User: This site on the phage head-tail connector protein from Virgibacillus poses a mixed chemical problem. Greasy and aromatic side chains sit close to two arginines, and a polar stretch lies alongside. A binder has to bury the first, answer the charge of the second and hydrogen-bond with the third. The binder is an antibody Fv, numbered sequentially along each chain.
Target: MEVTEVKNILNNQNIDEGYLSTAIPLFIDYANNYCNQSYEANELPGGVKVFVAKACEYNMQKVGLKSFRMGEVSYSYETDFPKTLKDYLKPYRRVGFN
Starting heavy and light chains: VH: QVQLVQSGGEVKKPGASVKVSCKASGYTSSFSFISWVRQAPGQGLEWMGWIALYGGKTKYAQKVQGRVSMTIDTHTSTANMELRSLRSDDTAVYYCAKLIIKYEGFVIKRTEIVWGQGTTVTVSS VL: DVVMTQSPLSLPVTLGQPASISCRSSQSLVDDDGDSYLSWFQQRPGQSPRRLIYKASNRDSGVPDRFSGSGSGTDFTLKISRVEAEDVGVYYCMQDTHWPPTFGGGTKVEIK

Predicted complex (target, then binder):
């Protein structure tokens, strides 16, 4: 999943690309764990793509509330998300058995 | 079209170990979970555990915890299950299984569990 | 562990007639997302298992539409609307809502 895809899904070209380069893999990993799957970054279903993009946006809003500082590890990365975001993943969740 | 091909049947003595391999063929994308299920003669199915591609995470049934190891070698597309300290009640057919799932946009186009052919392990004194 | 109880244990059927298999769990299989994680498997004689149904009512790809699953909570049913000769085998339900995953004891379907 490319940085430009996230910007296009969110209709926001001003998002810091350094942030997205870190956040995208983290939230793909969240989706893999939640769905009990092993999605490749370039083989994501559409609902997982929307989840990742909206998770990046959600996390930015939380970081914005906690202050953003240049050149410092000031980004916080959420480890869980609201039901409305997780609902994008629900169709893909636990389609196998485990 | 994915196939799972398992190693051949084995006869073991109590206390020995067995390693069952499960190789994916015809598969061109990344792995997902590999699950292991066994079936004792004339009995039903019993879940043994799974291993996930991401992080090599494993989970084992309590009955075999401490005696089983599951691994995936992504280089060869091969999953392995080793069962140690074999007992006579470990006599079973051992199956590997994986989910195949395909997407088209947002829609799940195909779901299927692919099974290996089974590996008969006989533990006799 | 969640106990899965199937009935009947043996089901003789006539070709072309409907068949119904029951599965009951000792605990509710409804997860926090509202889904029941109950699957149905078929094992033909001498073959590996095959999943038919996942999440109570979803057919896997390539499974004929004569197979249907229903139920929620603790009571589940697999229905075959018109039994064919190839449907002979043992059918298992399995839950994976609760750790560990557990199978029912099986229902043997055979032609009269």
């Amino acid at each position: 999943m490319e940085v430009t895809e996230v910007k296009n899904i969110l209709n926001n070209q001003n998002i810091d690309e350094g942030y997205l380069s870190t956040a995208i893999p983290l939230f793909i990993d969240y989706a893999n764990n939640y769905c009990n799957q092993s999605y490749e970054a370039n083989e994501l279903p559409g609902g997982v793509k929307v989840f990742v993009a909206k998770a990046c946006e959600y996390n930015m809003q939380k970081v914005g509330l906690k202050s953003f500082r240049m050149g410092e590890v000031s980004y916080s990365y959420e480890t869980d998300f609201p039901k409305t975001l997780k609902d994008y993943l629900k169709p893909y969740r636990r389609v196998g058995f485990n | 079209q994915v196939q799972l091909v398992q190693s051949g049947g084995e006869v073991k003595k109590p206390g020995a170990s067995v390693k069952v391999s499960c190789k994916a063929s015809g598969y061109t994308s990344s792995f997902s979970f590999i699950s292991w299920v066994r079936q004792a003669p004339g009995q039903g199915l019993e879940w043994m555990g799974w291993i996930a591609l991401y992080g090599g995470k494993t989970k084992y049934a309590q009955k075999v915890q401490g005696r089983v190891s599951m691994t995936i070698d992504t280089h060869t597309s091969t999953a392995n299950m080793e069962l140690r300290s074999l007992r006579s009640d470990d006599t079973a057919v051992y199956y590997c299984a994986k989910l195949i799932i395909k997407y088209e946009g947002f829609v799940i186009k195909r779901t299927e569990i692919v099974w290996g052919q089974g590996t008969t392990v006989t533990v006799s004194s | 562990d969640v106990v899965m109880t199937q009935s009947p244990l043996s089901l003789p059927v006539t070709l072309g007639q409907p068949a119904s298999i029951s599965c009951r769990s000792s605990q509710s299989l409804v997860d926090d997302d509202g889904d029941s994680y109950l699957s149905w498997f078929q094992q033909r004689p001498g073959q590996s298992p095959r999943r038919l149904i996942y999440k109570a009512s979803n057919r896997d790809s390539g499974v004929p539409d004569r197979f249907s699953g229903s139920g929620s909570g603790t009571d589940f049913t697999l229905k075959i609307s018109r039994v064919e000769a190839e449907d002979v085998g043992v059918y298992y339900c399995m839950q994976d809502t609760h750790w560990p995953p557990t199978f029912g004891g099986g229902t043997k379907v055979e032609i009269k």
What can be said about swaps in it?

Advisor: Only what modelling suggests. The structures are computed, and each verdict on binding is a prediction drawn from a modelled interface, not a measurement. The starting Fv has no reliably placed pose, so its contacts can't be read. It is the first parent, and a mutant replaces it only if predicted to bind better.

User: Start with light tyrosine 37 to leucine, in CDR-L1. The old residue's contacts are unknown. In the model, does the swap tighten or loosen the complex?

Advisor: It tightens the modelled complex, so leucine 37 is carried forward. Light Leu37 now packs against target Asn98. Perhaps a smaller, purely greasy side chain fits better here, but with no earlier pose to compare, that is a guess.

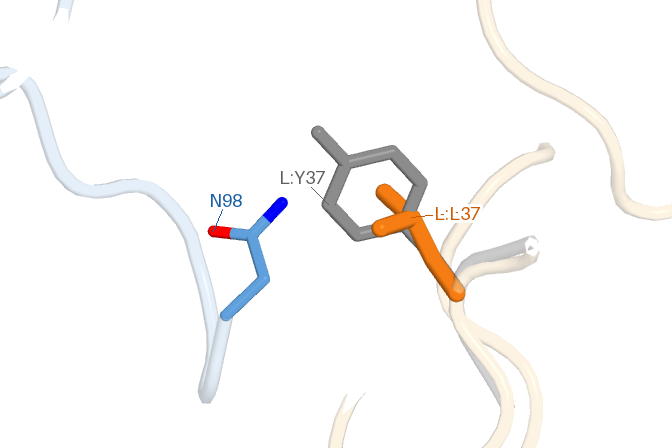
Light tyrosine 37 to leucine, with the old side chain in gray, the new one in orange and target Asn98 in blue. Here and below, any dashes link polar atoms that lie close in one sampled model; the text goes by what most predictions agree on, which may be fewer bonds.

User: Next, heavy lysine 57 to leucine, in CDR-H2. Lys57 hydrogen-bonds to the backbone of target Asn33 and to target Asn36. Would the swap be a gain or a loss for binding?

Advisor: A loss, and a large one by prediction; the parent stays. The mutant has no dependable pose, so no new contacts can be read. Leucine's side chain can't hydrogen-bond, which probably leaves those polar partners unanswered.

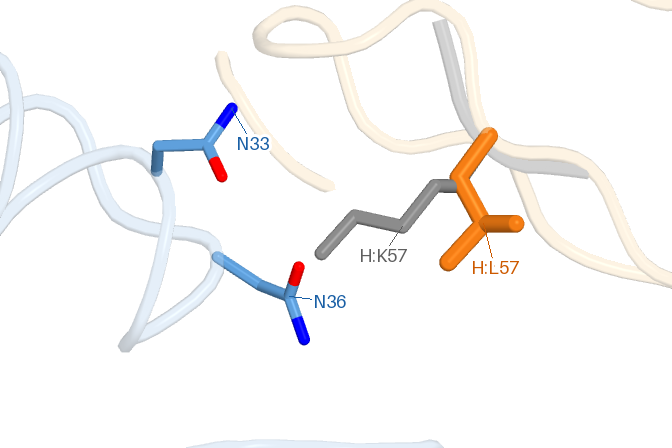
Heavy lysine 57 to leucine, beside target Asn33 and Asn36.

User: I'm deciding whether to order the heavy alanine 97 to glutamate variant, in CDR-H3. Ala97 packs against target Phe97. Does it bind better or worse than the parent?

Advisor: Worse; predicted binding drops, and the parent stays. The model can't settle Glu97 in a trustworthy position. A larger, charged side chain is likely a poor neighbour for an aromatic ring that had a small, greasy one.

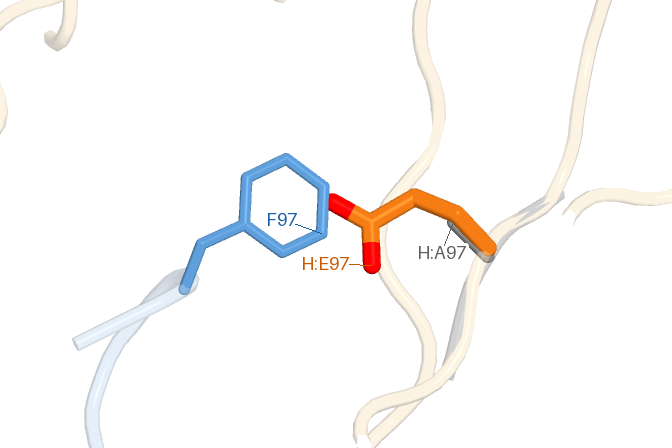
Heavy alanine 97 to glutamate, with target Phe97.

User: Light aspartate 96 to threonine, in CDR-L3. Asp96 hydrogen-bonds to the backbone of target Phe97 and packs on target Asn98. Does the swap tighten or loosen the modelled complex?

Advisor: It loosens it badly, according to the model, so Asp96 stays. No reliable contacts remain to read. Threonine can still hydrogen-bond, but it is shorter and uncharged, so it may not replace what aspartate does.

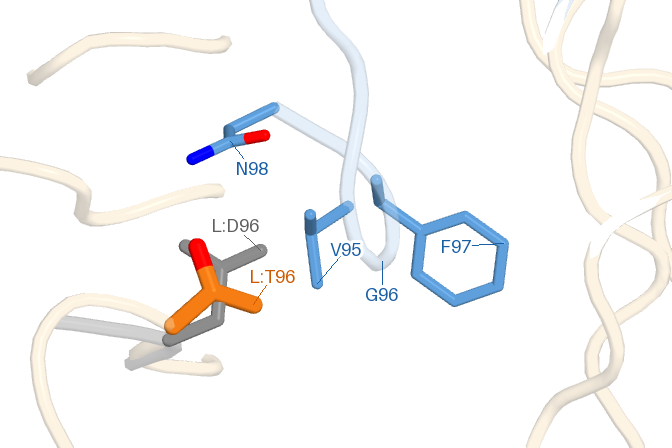
Light aspartate 96 to threonine, near target Val95, Gly96, Phe97 and Asn98.

User: Would heavy phenylalanine 106 to lysine be a gain or a loss? This CDR-H3 residue packs on target Gly46, Gly47 and Val50.

Advisor: A loss, predicted to be large; the parent is unchanged. Lys106 has no well-defined placement. Trading a greasy ring for a charged chain likely costs the packing on this largely nonpolar patch.

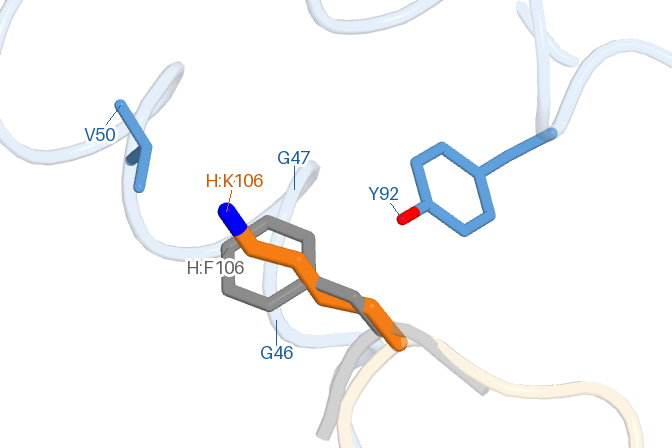
Heavy phenylalanine 106 to lysine, with target Gly46, Gly47, Val50 and Tyr92.

User: Now a double mutant I might order: heavy tryptophan 50 to isoleucine, in CDR-H2, with heavy tyrosine 103 to leucine, in CDR-H3. Trp50 packs on target Val95. Tyr103 packs on target Pro45 and Tyr92 and hydrogen-bonds to target Arg94. Better or worse than the parent?

Advisor: Much worse, the model predicts, and neither swap is kept. Neither new residue has a pose worth reading. Leucine can't supply tyrosine's hydrogen bond, which may contribute, but the pair doesn't show which swap does the harm.

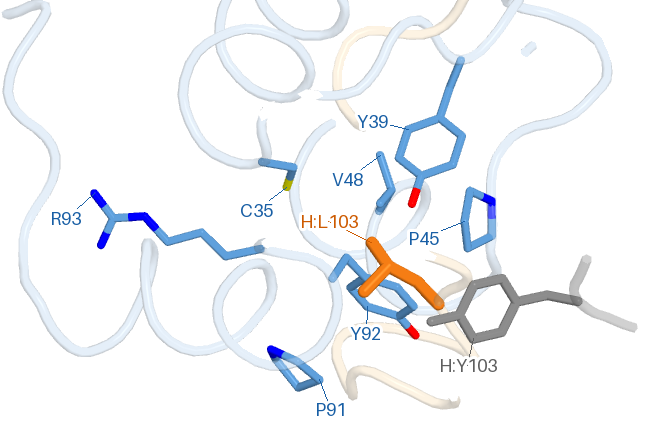
Heavy tyrosine 103 to leucine from the double mutant, with target residues including Tyr39, Pro45, Tyr92 and Arg93.

User: Heavy tyrosine 54 to serine, in CDR-H2. Tyr54 packs across target Asn32, Asn33, Gln37 and Ser38. Does the complex tighten or loosen in the model?

Advisor: It loosens, so the parent keeps Tyr54. The mutant's pose is too uncertain to show contacts. Serine is much smaller and has no ring, so it probably can't cover the same surface.

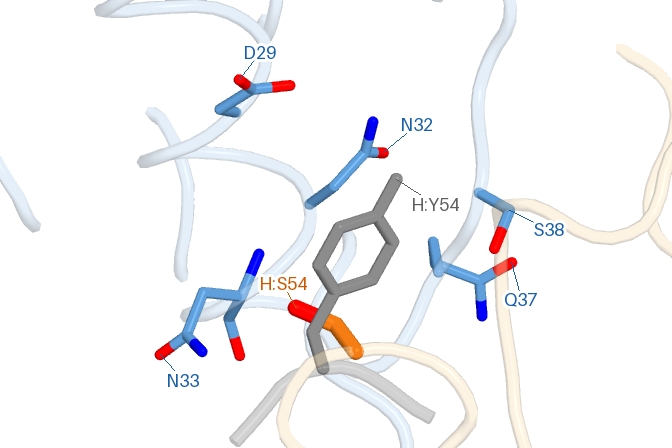
Heavy tyrosine 54 to serine, with target Asp29, Asn32, Asn33, Gln37 and Ser38.

User: Back to heavy 50, this time tryptophan to asparagine alone. Trp50 still packs on target Val95. A gain or a loss?

Advisor: A gain, and a large one by prediction; asparagine 50 joins leucine 37 in the parent. Asn50 hydrogen-bonds to the backbone of target Asn98. The whole pose shifts too: heavy Phe33 now packs on target Gln37 and Ser38, while heavy Ser30 gives up its contacts with Ser38. A smaller, polar side chain plausibly suits this spot, though the shift may account for part of the gain.

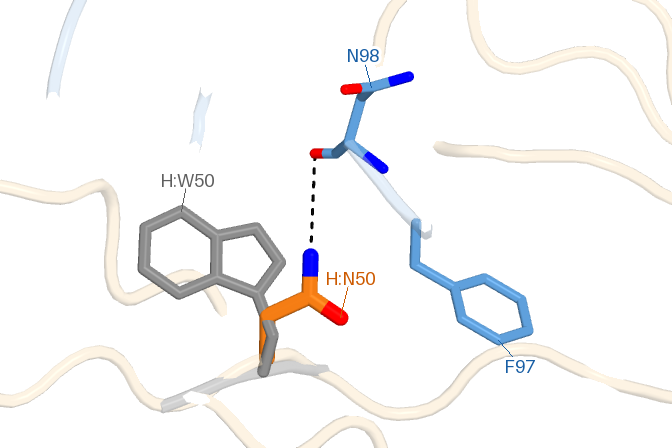
Heavy tryptophan 50 to asparagine, with target Phe97 and Asn98.

User: Should I order heavy serine 32 to aspartate, in CDR-H1, combined with heavy leucine 53 to phenylalanine, in CDR-H2? Ser32 hydrogen-bonds with target Ser38 through its backbone and to that residue's backbone through its side chain. Leu53 hydrogen-bonds to Ser38 through its own backbone. Is the mutant better or worse?

Advisor: Far worse, as predicted; the parent stays. Neither replacement can be placed with confidence. A new charge and a bulkier ring both arrive around Ser38, and either could disturb it, so the blame can't be divided.

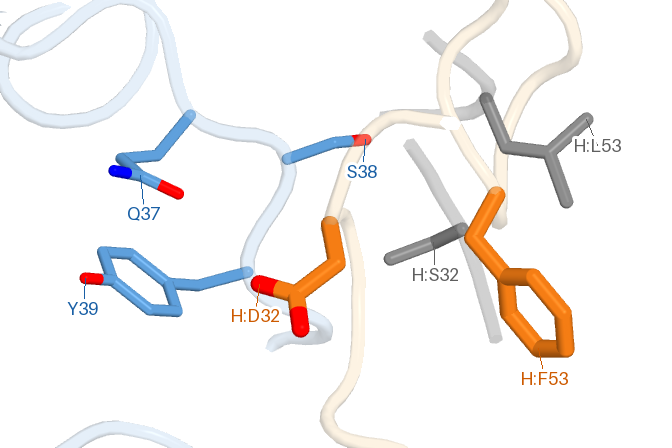
Heavy serine 32 to aspartate and leucine 53 to phenylalanine, with target Gln37, Ser38 and Tyr39.

User: Heavy tyrosine 54 to phenylalanine. In this parent, Tyr54 hydrogen-bonds through its backbone to target Asn32 and Ser38, and packs on Ser38 and Glu40. Tighter or looser?

Advisor: Neither; the modelled complex holds about equally well, and the parent keeps tyrosine. Phe54 keeps the backbone bonds and packs on target Ser38, Tyr39 and Glu40. The ring seems to matter more than the hydroxyl. Elsewhere, Asn50 loses its bond to Asn98 and heavy Ile101 its packing on Val95, without a clear net cost.

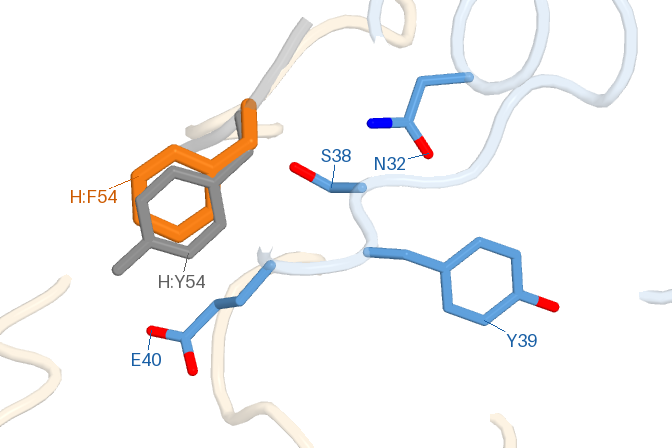
Heavy tyrosine 54 to phenylalanine, with target Asn32, Ser38, Tyr39 and Glu40.

User: Would heavy tyrosine 54 to aspartate together with light leucine 37 to aspartate be a gain or a loss? Tyr54 touches the target as before, and Leu37 now packs on target Arg94.

Advisor: A loss, predicted to be large, so both parent residues stay. The model offers no firm pose for either aspartate. At heavy 54, the swap removes a ring and puts a negative charge near target Glu40, a likely problem. Light Asp37 might have been expected to suit Arg94, but the pair can't show its separate effect.

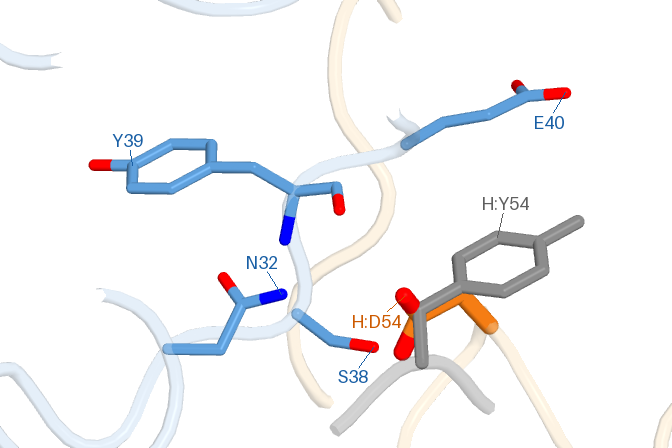
Heavy tyrosine 54 to aspartate from the double mutant, with target Asn32, Ser38, Tyr39 and Glu40.

User: Light tyrosine 54 to asparagine is another variant I could order. This framework residue packs on target Val95. Better or worse than the parent?

Advisor: Much worse by prediction; the parent stays. Asn54 has no clear position. A small polar side chain probably can't replace an aromatic ring against greasy valine.

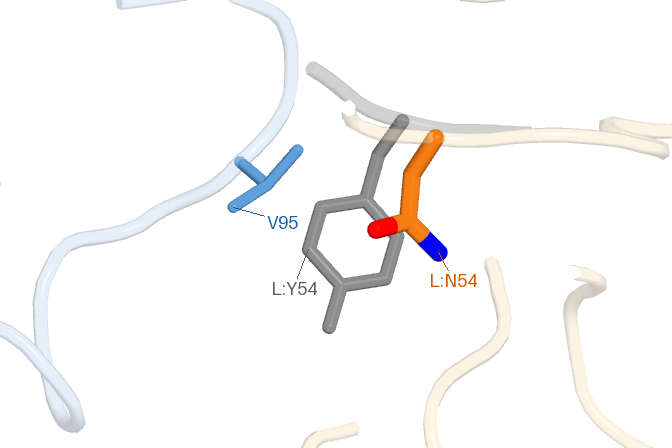
Light tyrosine 54 to asparagine, with target Val95.

User: Heavy serine 35 to methionine, in CDR-H1. Ser35 packs on target Phe97. Does the swap tighten or loosen the modelled complex?

Advisor: It loosens it severely in the model, and Ser35 stays. No usable pose emerges for Met35. Methionine is greasy enough for a phenylalanine neighbour, so its extra bulk is the likelier trouble.

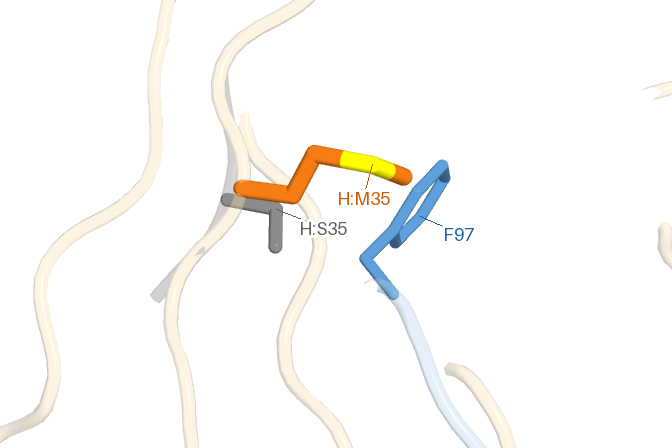
Heavy serine 35 to methionine, with target Phe97.

User: Light methionine 94 to isoleucine, in CDR-L3. Met94 also packs on target Phe97. Gain or loss?

Advisor: A loss, the model predicts, and methionine stays. Yet Ile94 still packs on Phe97, so the local contact doesn't explain the result. Elsewhere, light Asp96 loses its hydrogen bond to target Asn98 and heavy Val37 its packing on Phe97, while heavy Tyr103 gains a hydrogen bond to target Tyr39. The cause remains unclear.

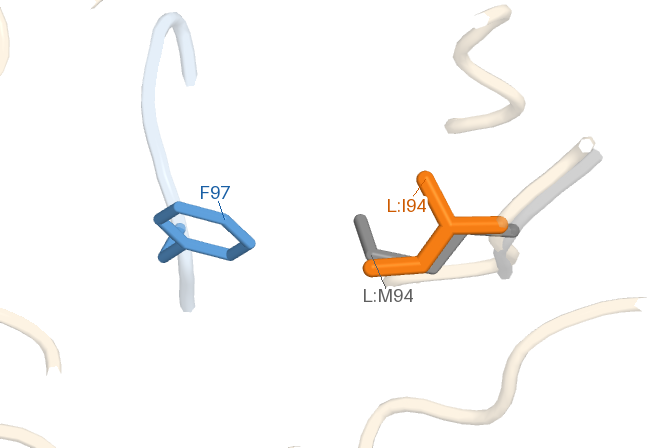
Light methionine 94 to isoleucine, with target Phe97.

User: What about ordering heavy tyrosine 54 to serine with heavy glycine 55 to lysine, both in CDR-H2? Tyr54 has its usual contacts, and Gly55 only grazes target Asp29, Asn32 and Asn33. Better or worse?

Advisor: Worse, by prediction; the parent stays. Ser54 hydrogen-bonds to and packs on target Ser38, but its reach onto Glu40 is gone, and Lys55 finds no lasting contact. Heavy Ile108 also comes off target Pro91. Losing the ring at 54 may again matter, though lysine's share is unknown.

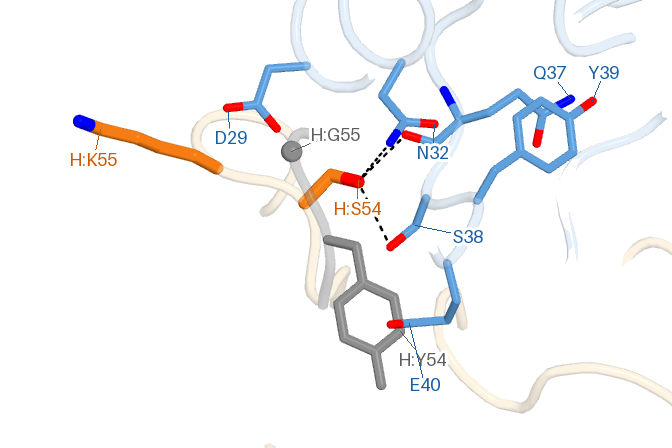
Heavy tyrosine 54 to serine and glycine 55 to lysine, with target residues including Asp29, Asn32, Ser38 and Glu40.

User: Heavy serine 30 to threonine, in CDR-H1, with heavy isoleucine 113 to serine, in CDR-H3. Ser30 hydrogen-bonds to target Glu43 through its backbone, and Ile113 packs on target Phe97. Tighter or looser?

Advisor: Far looser in the model, so neither swap is carried forward. The pose is too uncertain to read. Replacing greasy isoleucine with small, polar serine beside Phe97 is a plausible cause, but threonine's part isn't isolated.

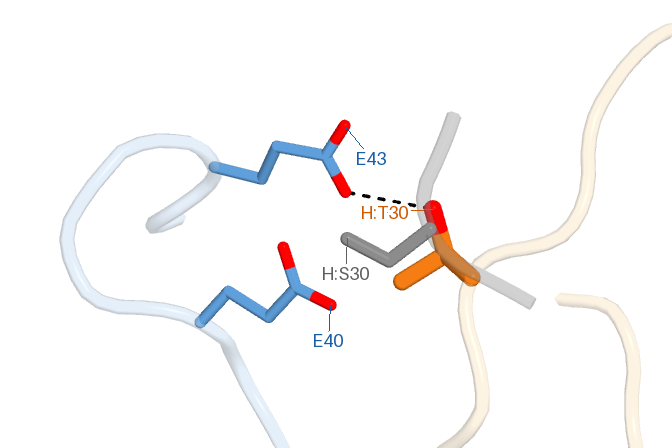
Heavy serine 30 to threonine from the double mutant, with target Glu40 and Glu43.

User: Would heavy isoleucine 101 to leucine with heavy tyrosine 103 to glutamate, both in CDR-H3, be a gain or a loss? Ile101 packs on target Val95, and Tyr103 on target Pro45.

Advisor: A gain, by prediction, and both swaps enter the parent. Leu101 packs on target Tyr92 as well as Val95. Glu103 packs on Pro45 and Tyr92, and hydrogen-bonds to Tyr92 and to the backbone of target Gly46. The added polar contacts may help, but the two swaps share the credit.

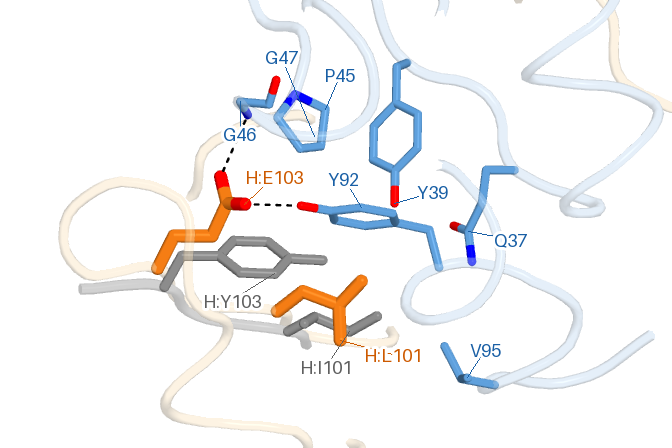
Heavy isoleucine 101 to leucine and tyrosine 103 to glutamate, with target residues including Pro45, Gly46, Tyr92 and Val95.

User: In this newer parent, is heavy tyrosine 54 to phenylalanine worth ordering? Tyr54 bonds through its backbone to target Asn32 and Ser38, and packs on Ser38, Tyr39 and Glu40. Better or worse?

Advisor: Neither; predicted binding is about the same, and tyrosine stays. Phe54 keeps every one of those contacts, which again suggests that the hydroxyl adds little.

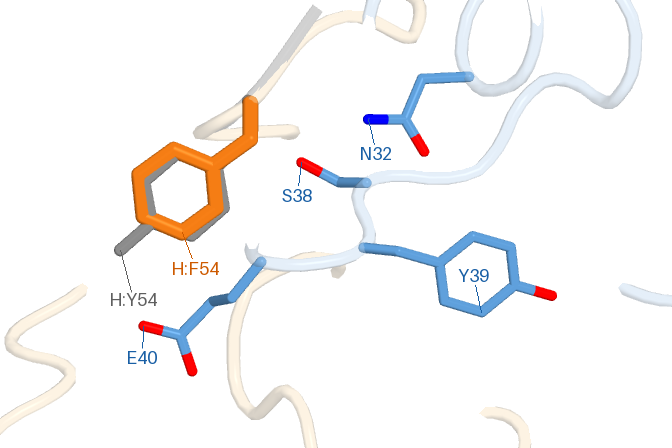
Heavy tyrosine 54 to phenylalanine in the newer parent, with target Asn32, Ser38, Tyr39 and Glu40.

User: Which design ends up best, and what does this target want from a binder?

Advisor: The best is the last parent, carrying light leucine 37 and heavy asparagine 50, leucine 101 and glutamate 103. It is predicted to bind far better than the start, with moderate confidence in its modelled interface.
Final heavy and light chains: VH: QVQLVQSGGEVKKPGASVKVSCKASGYTSSFSFISWVRQAPGQGLEWMGNIALYGGKTKYAQKVQGRVSMTIDTHTSTANMELRSLRSDDTAVYYCAKLILKEEGFVIKRTEIVWGQGTTVTVSS VL: DVVMTQSPLSLPVTLGQPASISCRSSQSLVDDDGDSLLSWFQQRPGQSPRRLIYKASNRDSGVPDRFSGSGSGTDFTLKISRVEAEDVGVYYCMQDTHWPPTFGGGTKVEIK

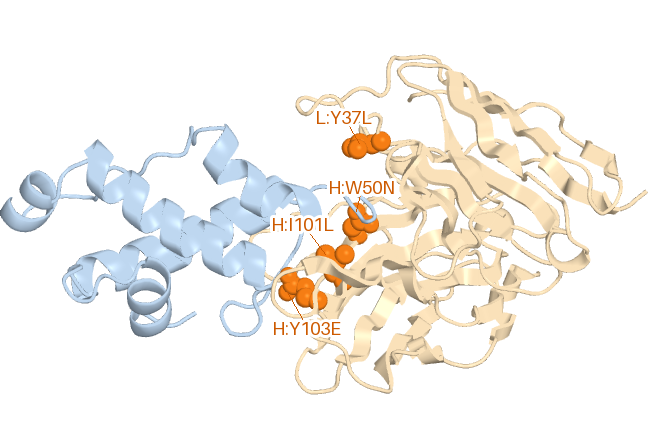
The whole final complex, with the target in pale blue, the binder in pale orange and the side chains that differ from the start as orange spheres.

The predictions favor close, mostly greasy packing around target Phe97, with little room to spare. Heavy 97 and 35 should stay small, and 97 uncharged. Light 94 favors methionine over isoleucine, for reasons the contacts leave open. Greasy heavy 113 is probably worth keeping, though it was swapped only alongside serine 30. Nearby, light 54 wants its aromatic ring on target Val95, and heavy 106 wants phenylalanine, not lysine, against target Gly46 and Val50.

Polar partners need polar answers. Heavy 57 favors lysine over leucine by target Asn33 and Asn36, light 96 favors aspartate over threonine by target Asn98, and heavy 50 favors asparagine over tryptophan. At heavy 103, glutamate looks promising, but it arrived with leucine 101.

Heavy 54 wants an aromatic ring: tyrosine and phenylalanine are predicted to be equivalent, while serine does worse alone and in a pair. Aspartate also fails there, though only in a pair. Light 37 favors leucine over tyrosine; aspartate there was never tried alone. Light Asp31, Asp32 and Asp33 form modelled salt bridges with target Arg93 and Arg94, so keeping those acids is sensible, though no swap tests them.

Above all, avoid charge or extra bulk against Phe97, and avoid giving up hydrogen-bonding side chains where the target offers polar partners.